Changing an antibody Fv against a VapC family toxin

The target was a type II toxin-antitoxin system VapC family toxin from Roseobacteraceae.

Target sequence: MTHLIDTVEIFRIVGGVEDGDPLLEAIKEVSQNGKLFISVVSHGEILSQIERVPDEALRKTASQNYKQLIASIGSTRLVSFDSPVAAKWATLTSQFSAEDYPDASSEAIMVAATAEYFGYTLICQEEGWHKFLKDTKFLYV

Starting Fv, numbered sequentially along each chain: VH: QVQLQESGPGLVKPSETLSLTCAVSGYSISNFKQVGWIRQPPGKGLEWIGSIYNKRSKFYNPSLKSRVTISVDTSKNQFSLKLSSVTAADTAVYYCAGQESLNQLFDNWGQGTLVTVSS VL: QSVLTQPPSVSAAPGQKVTISCSGSSSKNSDFVVSWYQQLPGTAPKRLIYDNSNRPSGIPDRFSGSKSGTSATLGITGLQTGDEADYYCGTLFFYSISVFGGGTKLEIK

This is the structural model for those sequences.
Amino acid sequence: MTHLIDTVEIFRIVGGVEDGDPLLEAIKEVSQNGKLFISVVSHGEILSQIERVPDEALRKTASQNYKQLIASIGSTRLVSFDSPVAAKWATLTSQFSAEDYPDASSEAIMVAATAEYFGYTLICQEEGWHKFLKDTKFLYV
Amino acid sequence: QVQLQESGPGLVKPSETLSLTCAVSGYSISNFKQVGWIRQPPGKGLEWIGSIYNKRSKFYNPSLKSRVTISVDTSKNQFSLKLSSVTAADTAVYYCAGQESLNQLFDNWGQGTLVTVSS
Amino acid sequence: QSVLTQPPSVSAAPGQKVTISCSGSSSKNSDFVVSWYQQLPGTAPKRLIYDNSNRPSGIPDRFSGSKSGTSATLGITGLQTGDEADYYCGTLFFYSISVFGGGTKLEIK
């Protein structure tokens, strides 16, 4: 069973969830029984925010937490956003209005499109706009 | 209308545990993206204490992390703060707050309760 | 000091305009999102602006927010004596860590 972790969940890990947090337990279980991937879209967003945090201590802690996550899953588990995934993204983006679903950002939909195209199960929080992702599999945390 | 209300003792002795509860009405606590606690020492600014994100994940201000516990009781529509080993420096107005939207900061606040740490 | 830097105080006459800045201490800040709060004496903070520039329902349009370069700005026009308050910027890092600026006292002279 192959999973993709959504950007918001990666941000929560970077921010320093407590040991025993259900998110960390889910990631542990998934990794023992299969593969866990991170989208390059998520990777870019995480690195960009870390570089722009004004507080040095917070930036260092966030960087360390992210390095630990990457080490635990392996650097080869970064999934590219290529032409076929971009086509999937374009189809999905046409189904949402930013006015009606402000949490369905272009980047959020890019990650969902990656999961749908590769058949990965998306580890995420449930959102109202997920009802439009009929071919996407979810593990809600 | 969404309302948040802090409750608990207004006076706490040094070295004891400060304990507060926030009751939420007019909105299900399960629908907040986060609920949290902010304090304000007399004459000073706002200091975030900690939050529970999505009812589960806990995040604390690093300066307080060793002394703070925040918990939620969805069946009572309440959440709570415990701050252990208090000193006079912990005297402050304590606010509870909720955040409805993912990329927005706290949009619903309680009225605040003064907690004084004194012998 | 605070992660978000605000001037300690600003002042202006009734009917005038004022701006209050909020900036990160040491890096580019083009990607973080700012909210603004008004705290009248003896009251809880009230959100004036979210998502850099959006007003919640019920907030007069004389309150405005913008973000340019490394700084966010709260603008208040048509100042009234009732605007005398403390003003805070705040942000959420990593959908988990909440941070407030040090606050700005607005005096109406």

All structures and binding effects here are computed estimates, and none has been tested experimentally.

With heavy S57D + light F94L, the binder likely ranked far below the starting Fv, the initial working design. Heavy Ser57 had hydrogen-bonded to target Arg12 and Asp21, while light Phe94 filled a largely hydrophobic pocket including target Phe11, Val14, Ile50, Val53 and Leu58. The variant could not be placed reliably. Repulsion from Asp21 and an underfilled pocket were both plausible causes.

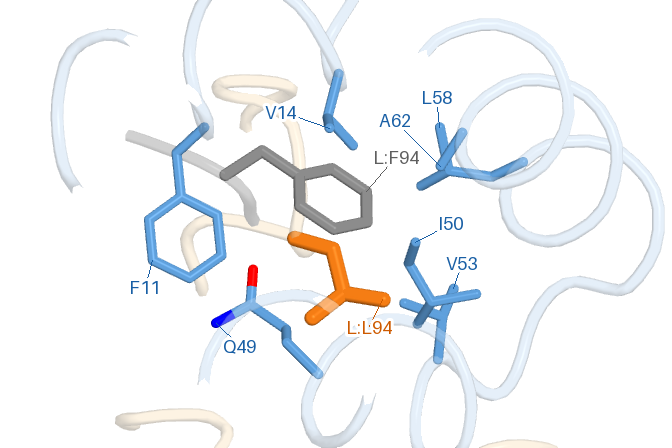
Light F94L overlaid on the earlier pose near target Phe11 and Ile50, with the old side chain gray, the new one orange and target residues blue. Dashes in these pictures mark polar contacts in a single prediction; a bond that most other predictions lack is treated as absent in the text.

The predicted effect of light D31Y + S96P on binding was strongly unfavorable. Light Asp31 had formed a salt bridge with target Arg52, which tyrosine cannot replace. Light Ser96 had only grazed target Gly15, but proline may have distorted CDR-L3. Again, no dependable pose emerged.

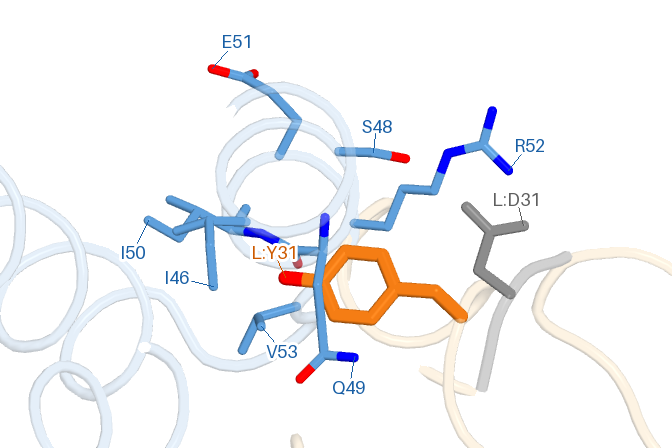
Light D31Y overlaid on the earlier pose near target Glu51, Arg52 and Val53.

With heavy S57D + light S26M in place, the binder appeared to fall far short of the working design. Light Ser26 had only skimmed target Pro54 and Arg59. Both designs containing heavy Asp57 lacked a trustworthy pose, casting suspicion on an acid beside target Asp21, although it was never tested alone.

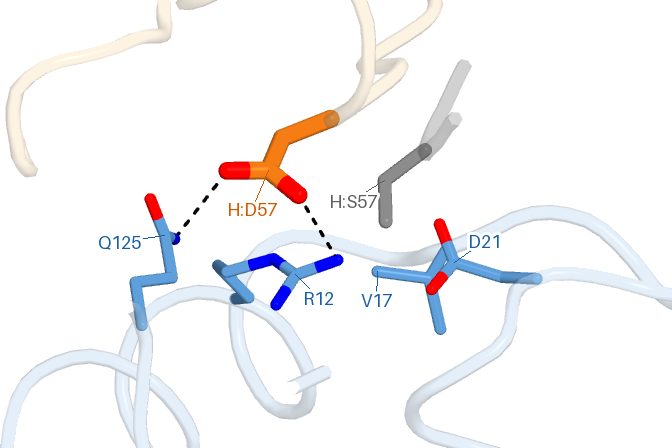
Heavy S57D near target Arg12 and Asp21.

Relative to the working design, heavy S101R + light S30G strengthened the predicted interaction. Heavy Ser101 in CDR-H3 had no steady contact, whereas arginine reached target Pro102, bringing positive charge near the acidic Asp103. Light position 30 brushed target Arg52 before and after, and heavy Arg56 lost a hydrogen bond to the target Val141 backbone. Both mutations entered the working design.

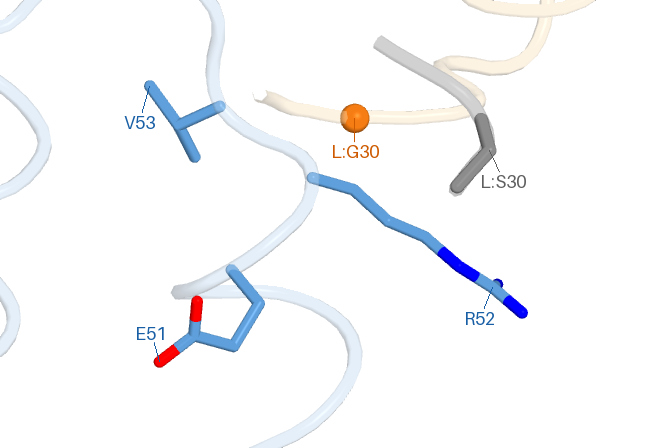
Light S30G near target Arg52, with the old binder overlaid on the new pose.

With heavy L102H + light F94M, the binder likely ranked well below the working design. Heavy Leu102 had rested against target Val8 and Asp103, but histidine hardly reached Asp103. Light Met94 kept only target Phe11 and Ala62 and lost the backbone hydrogen bond to Gln49, suggesting that a flexible chain substituted poorly for the ring.

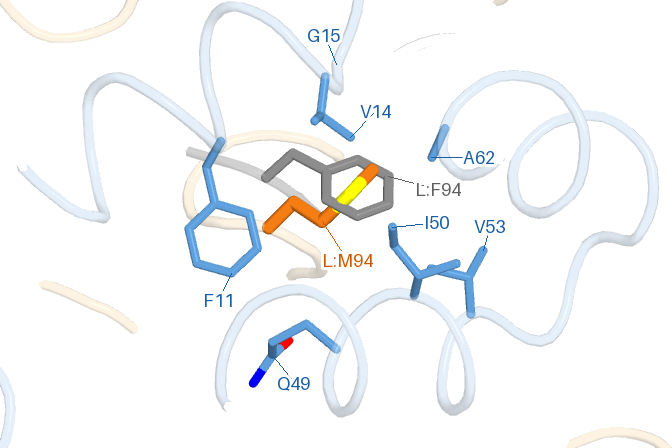
Light F94M among target Phe11, Ile50 and Ala62.

Heavy F59W + light N29R was predicted to be unfavorable for binding. Heavy Phe59 had covered target Arg12, Gly15, Gly16 and Val17, while the bulkier tryptophan retained only Gly15. Light Asn29 had made only glancing contacts, and its replacement lay against target Arg59, where like charges probably repelled.

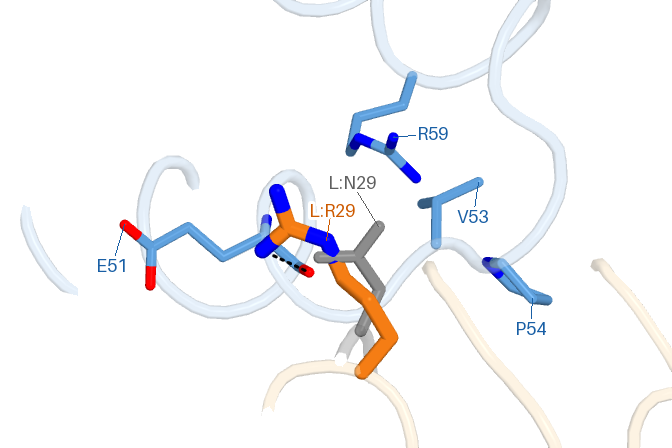
Light N29R near target Pro54 and Arg59.

With heavy Y53S + E100K in place, the binder appeared to outbind the working design in the predictions. By then heavy Tyr53 only grazed target Arg12, and serine lightly touched Arg12 and Gln125. Heavy position 100 had no steady contact either way, so direct contacts did not explain the gain. Both mutations were kept.

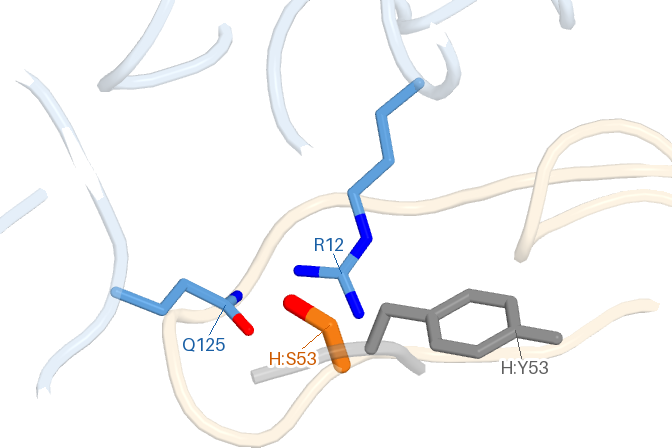
Heavy Y53S near target Arg12 and Gln125.

Compared with the working design, light Y95E + I97L made the predicted interaction much weaker. Light Tyr95 had lain against target Val8 and Phe11, whereas glutamate kept only Phe11 and brought charge to a nonpolar patch. Light Leu97 loosened the contact isoleucine had made with target Gly15, and heavy Leu102 lost its packing too.

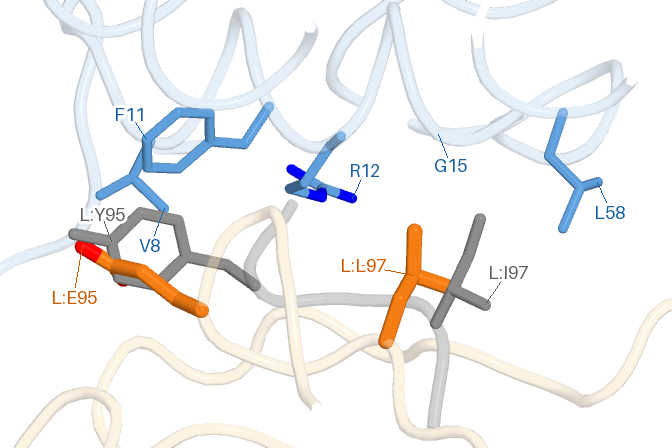
Light Y95E + I97L near target Val8, Phe11 and Gly15.

With heavy K55T + R56K, the binder likely ranked above the working design. In CDR-H2, Thr55 sat against target Gln125 and Val141 as lysine had, and position 56 still only skirted target Asp21 and Pro22. The benefit may have been indirect: heavy Asn54 and the light Tyr95 backbone gained hydrogen bonds to target Arg12, and light Asp31 regained its salt bridge with target Arg52. The pair was carried forward.

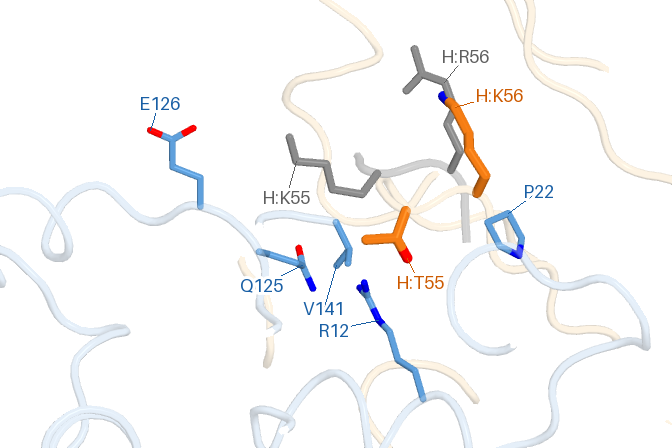
Heavy K55T + R56K near target Pro22, Gln125 and Val141.

The computed effect of light F93L + Y95F on binding was unfavorable. Light Phe93 had spanned target Val53 and Pro54, but leucine reached only Pro54. Light Phe95 preserved the packing on target Val8 and Phe11 yet lost the backbone hydrogen bond to Arg12, perhaps because the loop shifted.

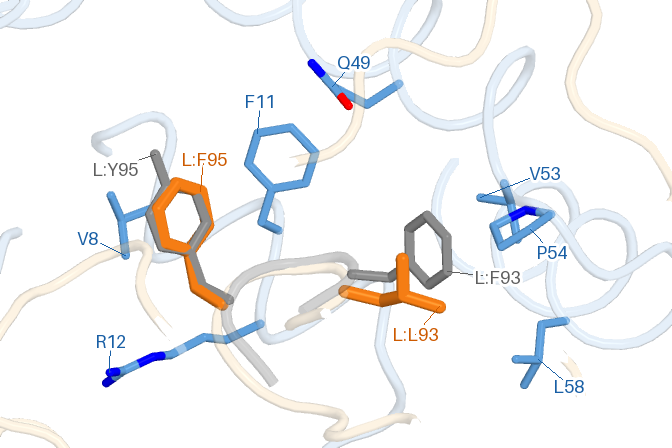
Light F93L + Y95F near target Phe11, Arg12, Val53 and Pro54.

With heavy F59H + light F94G in place, the binder was predicted to underperform the working design by a wide margin. Heavy His59 gained a hydrogen bond to the target Arg12 backbone but gave up Val17. Light Gly94, with no side chain, barely reached target Phe11. The emptied pocket probably outweighed any polar gain.

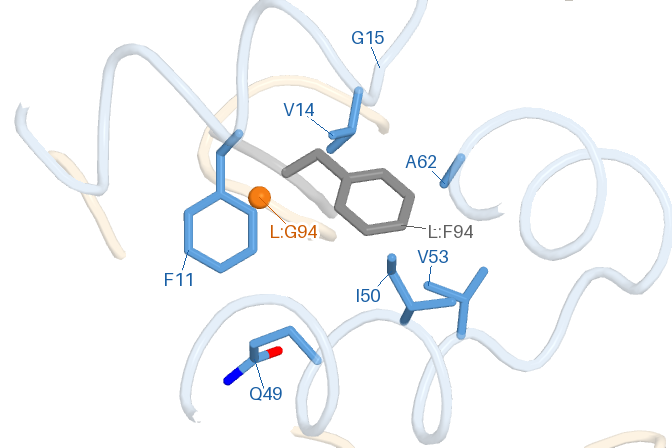
Light F94G among target Phe11, Val14 and Ile50.

Relative to the working design, light F93H + F94L greatly weakened the modeled interaction. Light His93 kept phenylalanine's contacts with target Val53 and Pro54. Light Leu94, however, lost target Gly15, Ile50, Leu58 and Ala62, along with the hydrogen bond to Gln49. Hydrophobicity alone seemed insufficient without the ring's size and shape.

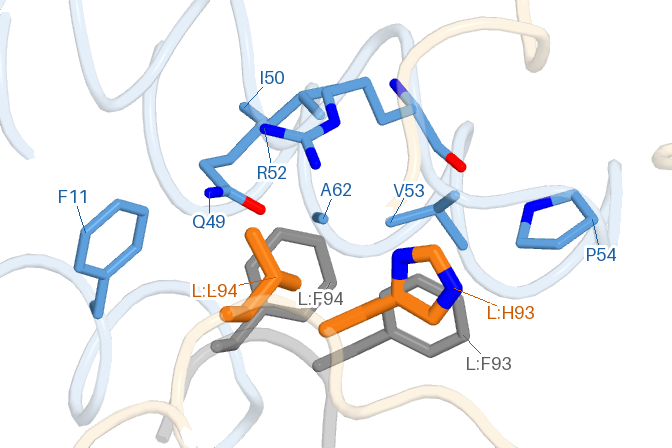
Light F93H + F94L near target Phe11, Ile50, Val53 and Pro54.

With heavy K58R + light D31Q, the binder likely ranked below the working design. Heavy Arg58, like lysine, stayed at the fringe of the target loop around Glu18. Light Gln31 still leaned on target Arg52 but, being neutral, gave up the salt bridge. A new bridge from heavy Lys65 to target Glu18 apparently did not compensate.

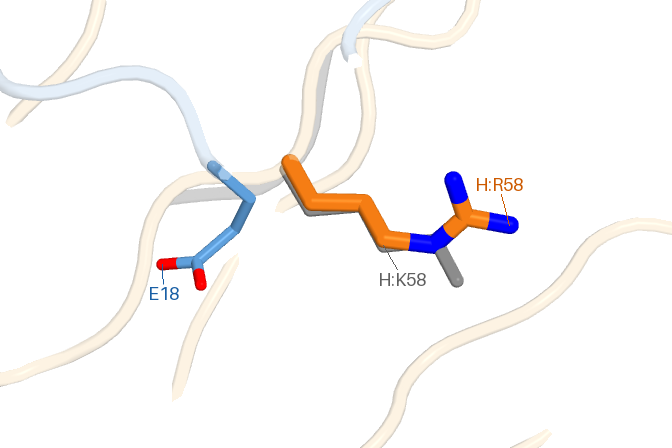
Heavy K58R near target Glu18.

Light K28Y + Y95F had a strongly unfavorable predicted effect on binding. Light Tyr28 traded lysine's salt bridge with target Glu51 for packing and hydrogen bonds along the neighboring backbone, while light Ser25 and Asp31 lost their polar links. Light Phe95 let go of target Val8 and Arg12. The added contacts may have come at the cost of displacing better ones.

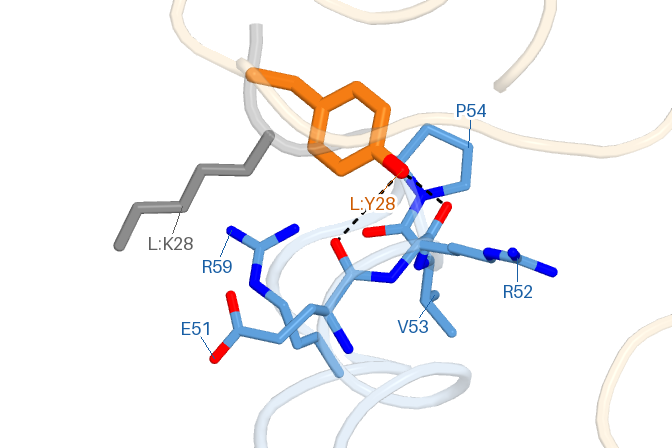
Light K28Y near target Glu51, Arg52 and Pro54, with the old binder overlaid on the new pose.

With heavy K33M + N54Q in place, the binder appeared to underperform the working design. Heavy Lys33 had supplied a salt bridge to target Glu127 and a backbone hydrogen bond to Arg12, and methionine made neither. Heavy Gln54 kept asparagine's hydrogen bond to target Gln125 but not to Arg12, so this polar patch seemed sensitive to both charge and length.

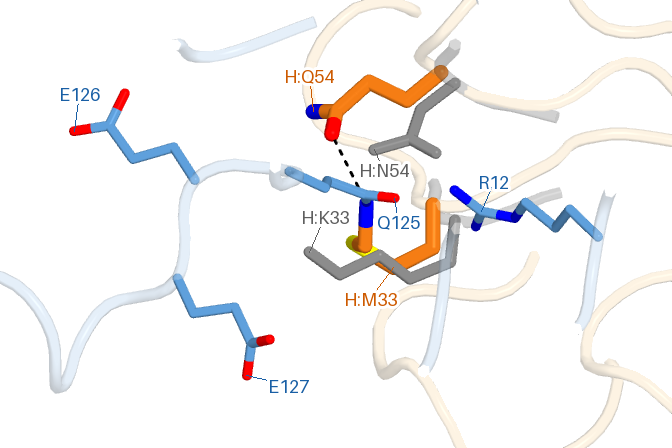
Heavy K33M + N54Q near target Arg12, Gln125 and Glu127.

Against the working design, light K28L + Y95V made the predicted interaction far weaker. Light Leu28 lost the salt bridge to target Glu51 and only brushed Pro54. The short light Val95 retained target Phe11 but neither Val8 nor the hydrogen bond to Arg12, so both losses could have contributed.

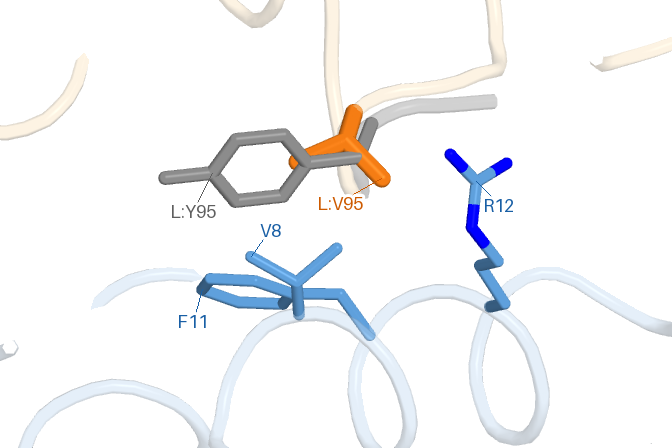
Light Y95V near target Val8, Phe11 and Arg12.

With heavy Q34Y + S53Y, the binder likely ranked lower than the working design. Heavy Tyr34 lost glutamine's faint contact with target Arg12. The restored heavy Tyr53 pressed against target Val8, Arg12 and Gln125, but heavy Asn54 lost its hydrogen bond to Arg12 and heavy Thr55 its packing, suggesting crowding in CDR-H2.

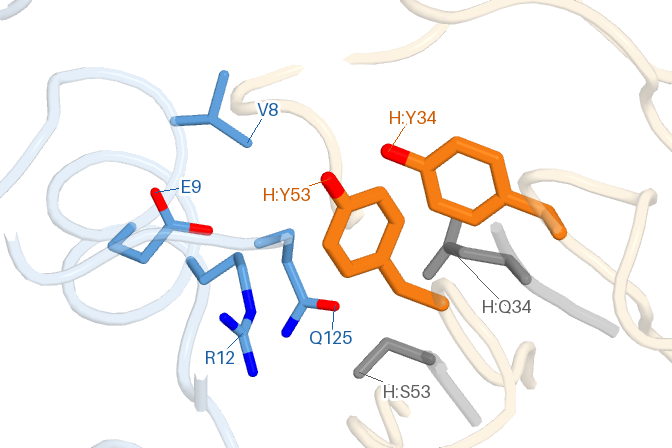
Heavy Q34Y + S53Y near target Val8, Arg12 and Gln125.

The best design therefore combined heavy Y53S + K55T + R56K + E100K + S101R with light S30G. It was predicted to bind far better than the starting Fv, with a confidently modeled interface in which heavy Arg101 also formed a salt bridge to target Asp103.

Final sequence: VH: QVQLQESGPGLVKPSETLSLTCAVSGYSISNFKQVGWIRQPPGKGLEWIGSISNTKSKFYNPSLKSRVTISVDTSKNQFSLKLSSVTAADTAVYYCAGQKRLNQLFDNWGQGTLVTVSS VL: QSVLTQPPSVSAAPGQKVTISCSGSSSKNGDFVVSWYQQLPGTAPKRLIYDNSNRPSGIPDRFSGSKSGTSATLGITGLQTGDEADYYCGTLFFYSISVFGGGTKLEIK

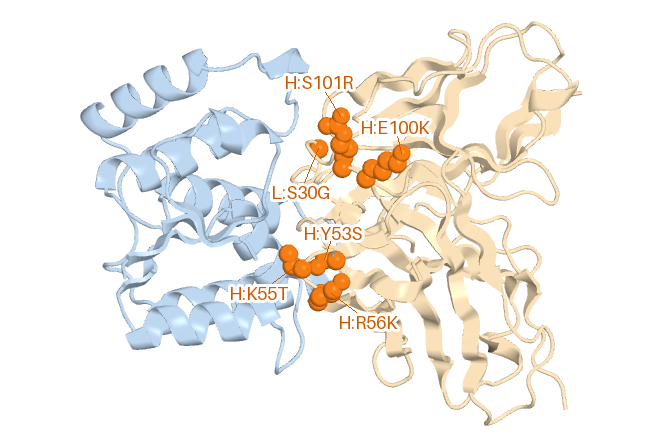
The final complex, with the target pale blue, the binder pale orange and side chains that differ from the start shown as orange spheres.

For this target, the predictions favored an aromatic CDR-L3 core: light Phe94 in the hydrophobic pocket, light Tyr95 over target Val8 and Phe11, and light Phe93 against target Val53 and Pro54. Heavy Phe59 and Leu102 extended the nonpolar contact. Around this core they favored complementary charges, with light Lys28, light Asp31, heavy Lys33 and heavy Arg101 facing target Glu51, Arg52, Glu127 and Asp103, respectively. Small polar residues suited heavy positions 53, 54, 55 and 57.

Because mutations came in pairs, each positional preference remains an inference. The predictions argued against replacing light Phe94 or Tyr95, removing salt bridges, crowding CDR-H2, and placing like charges beside target Asp21 or Arg59. They favored leaving the core intact and adjusting its edges.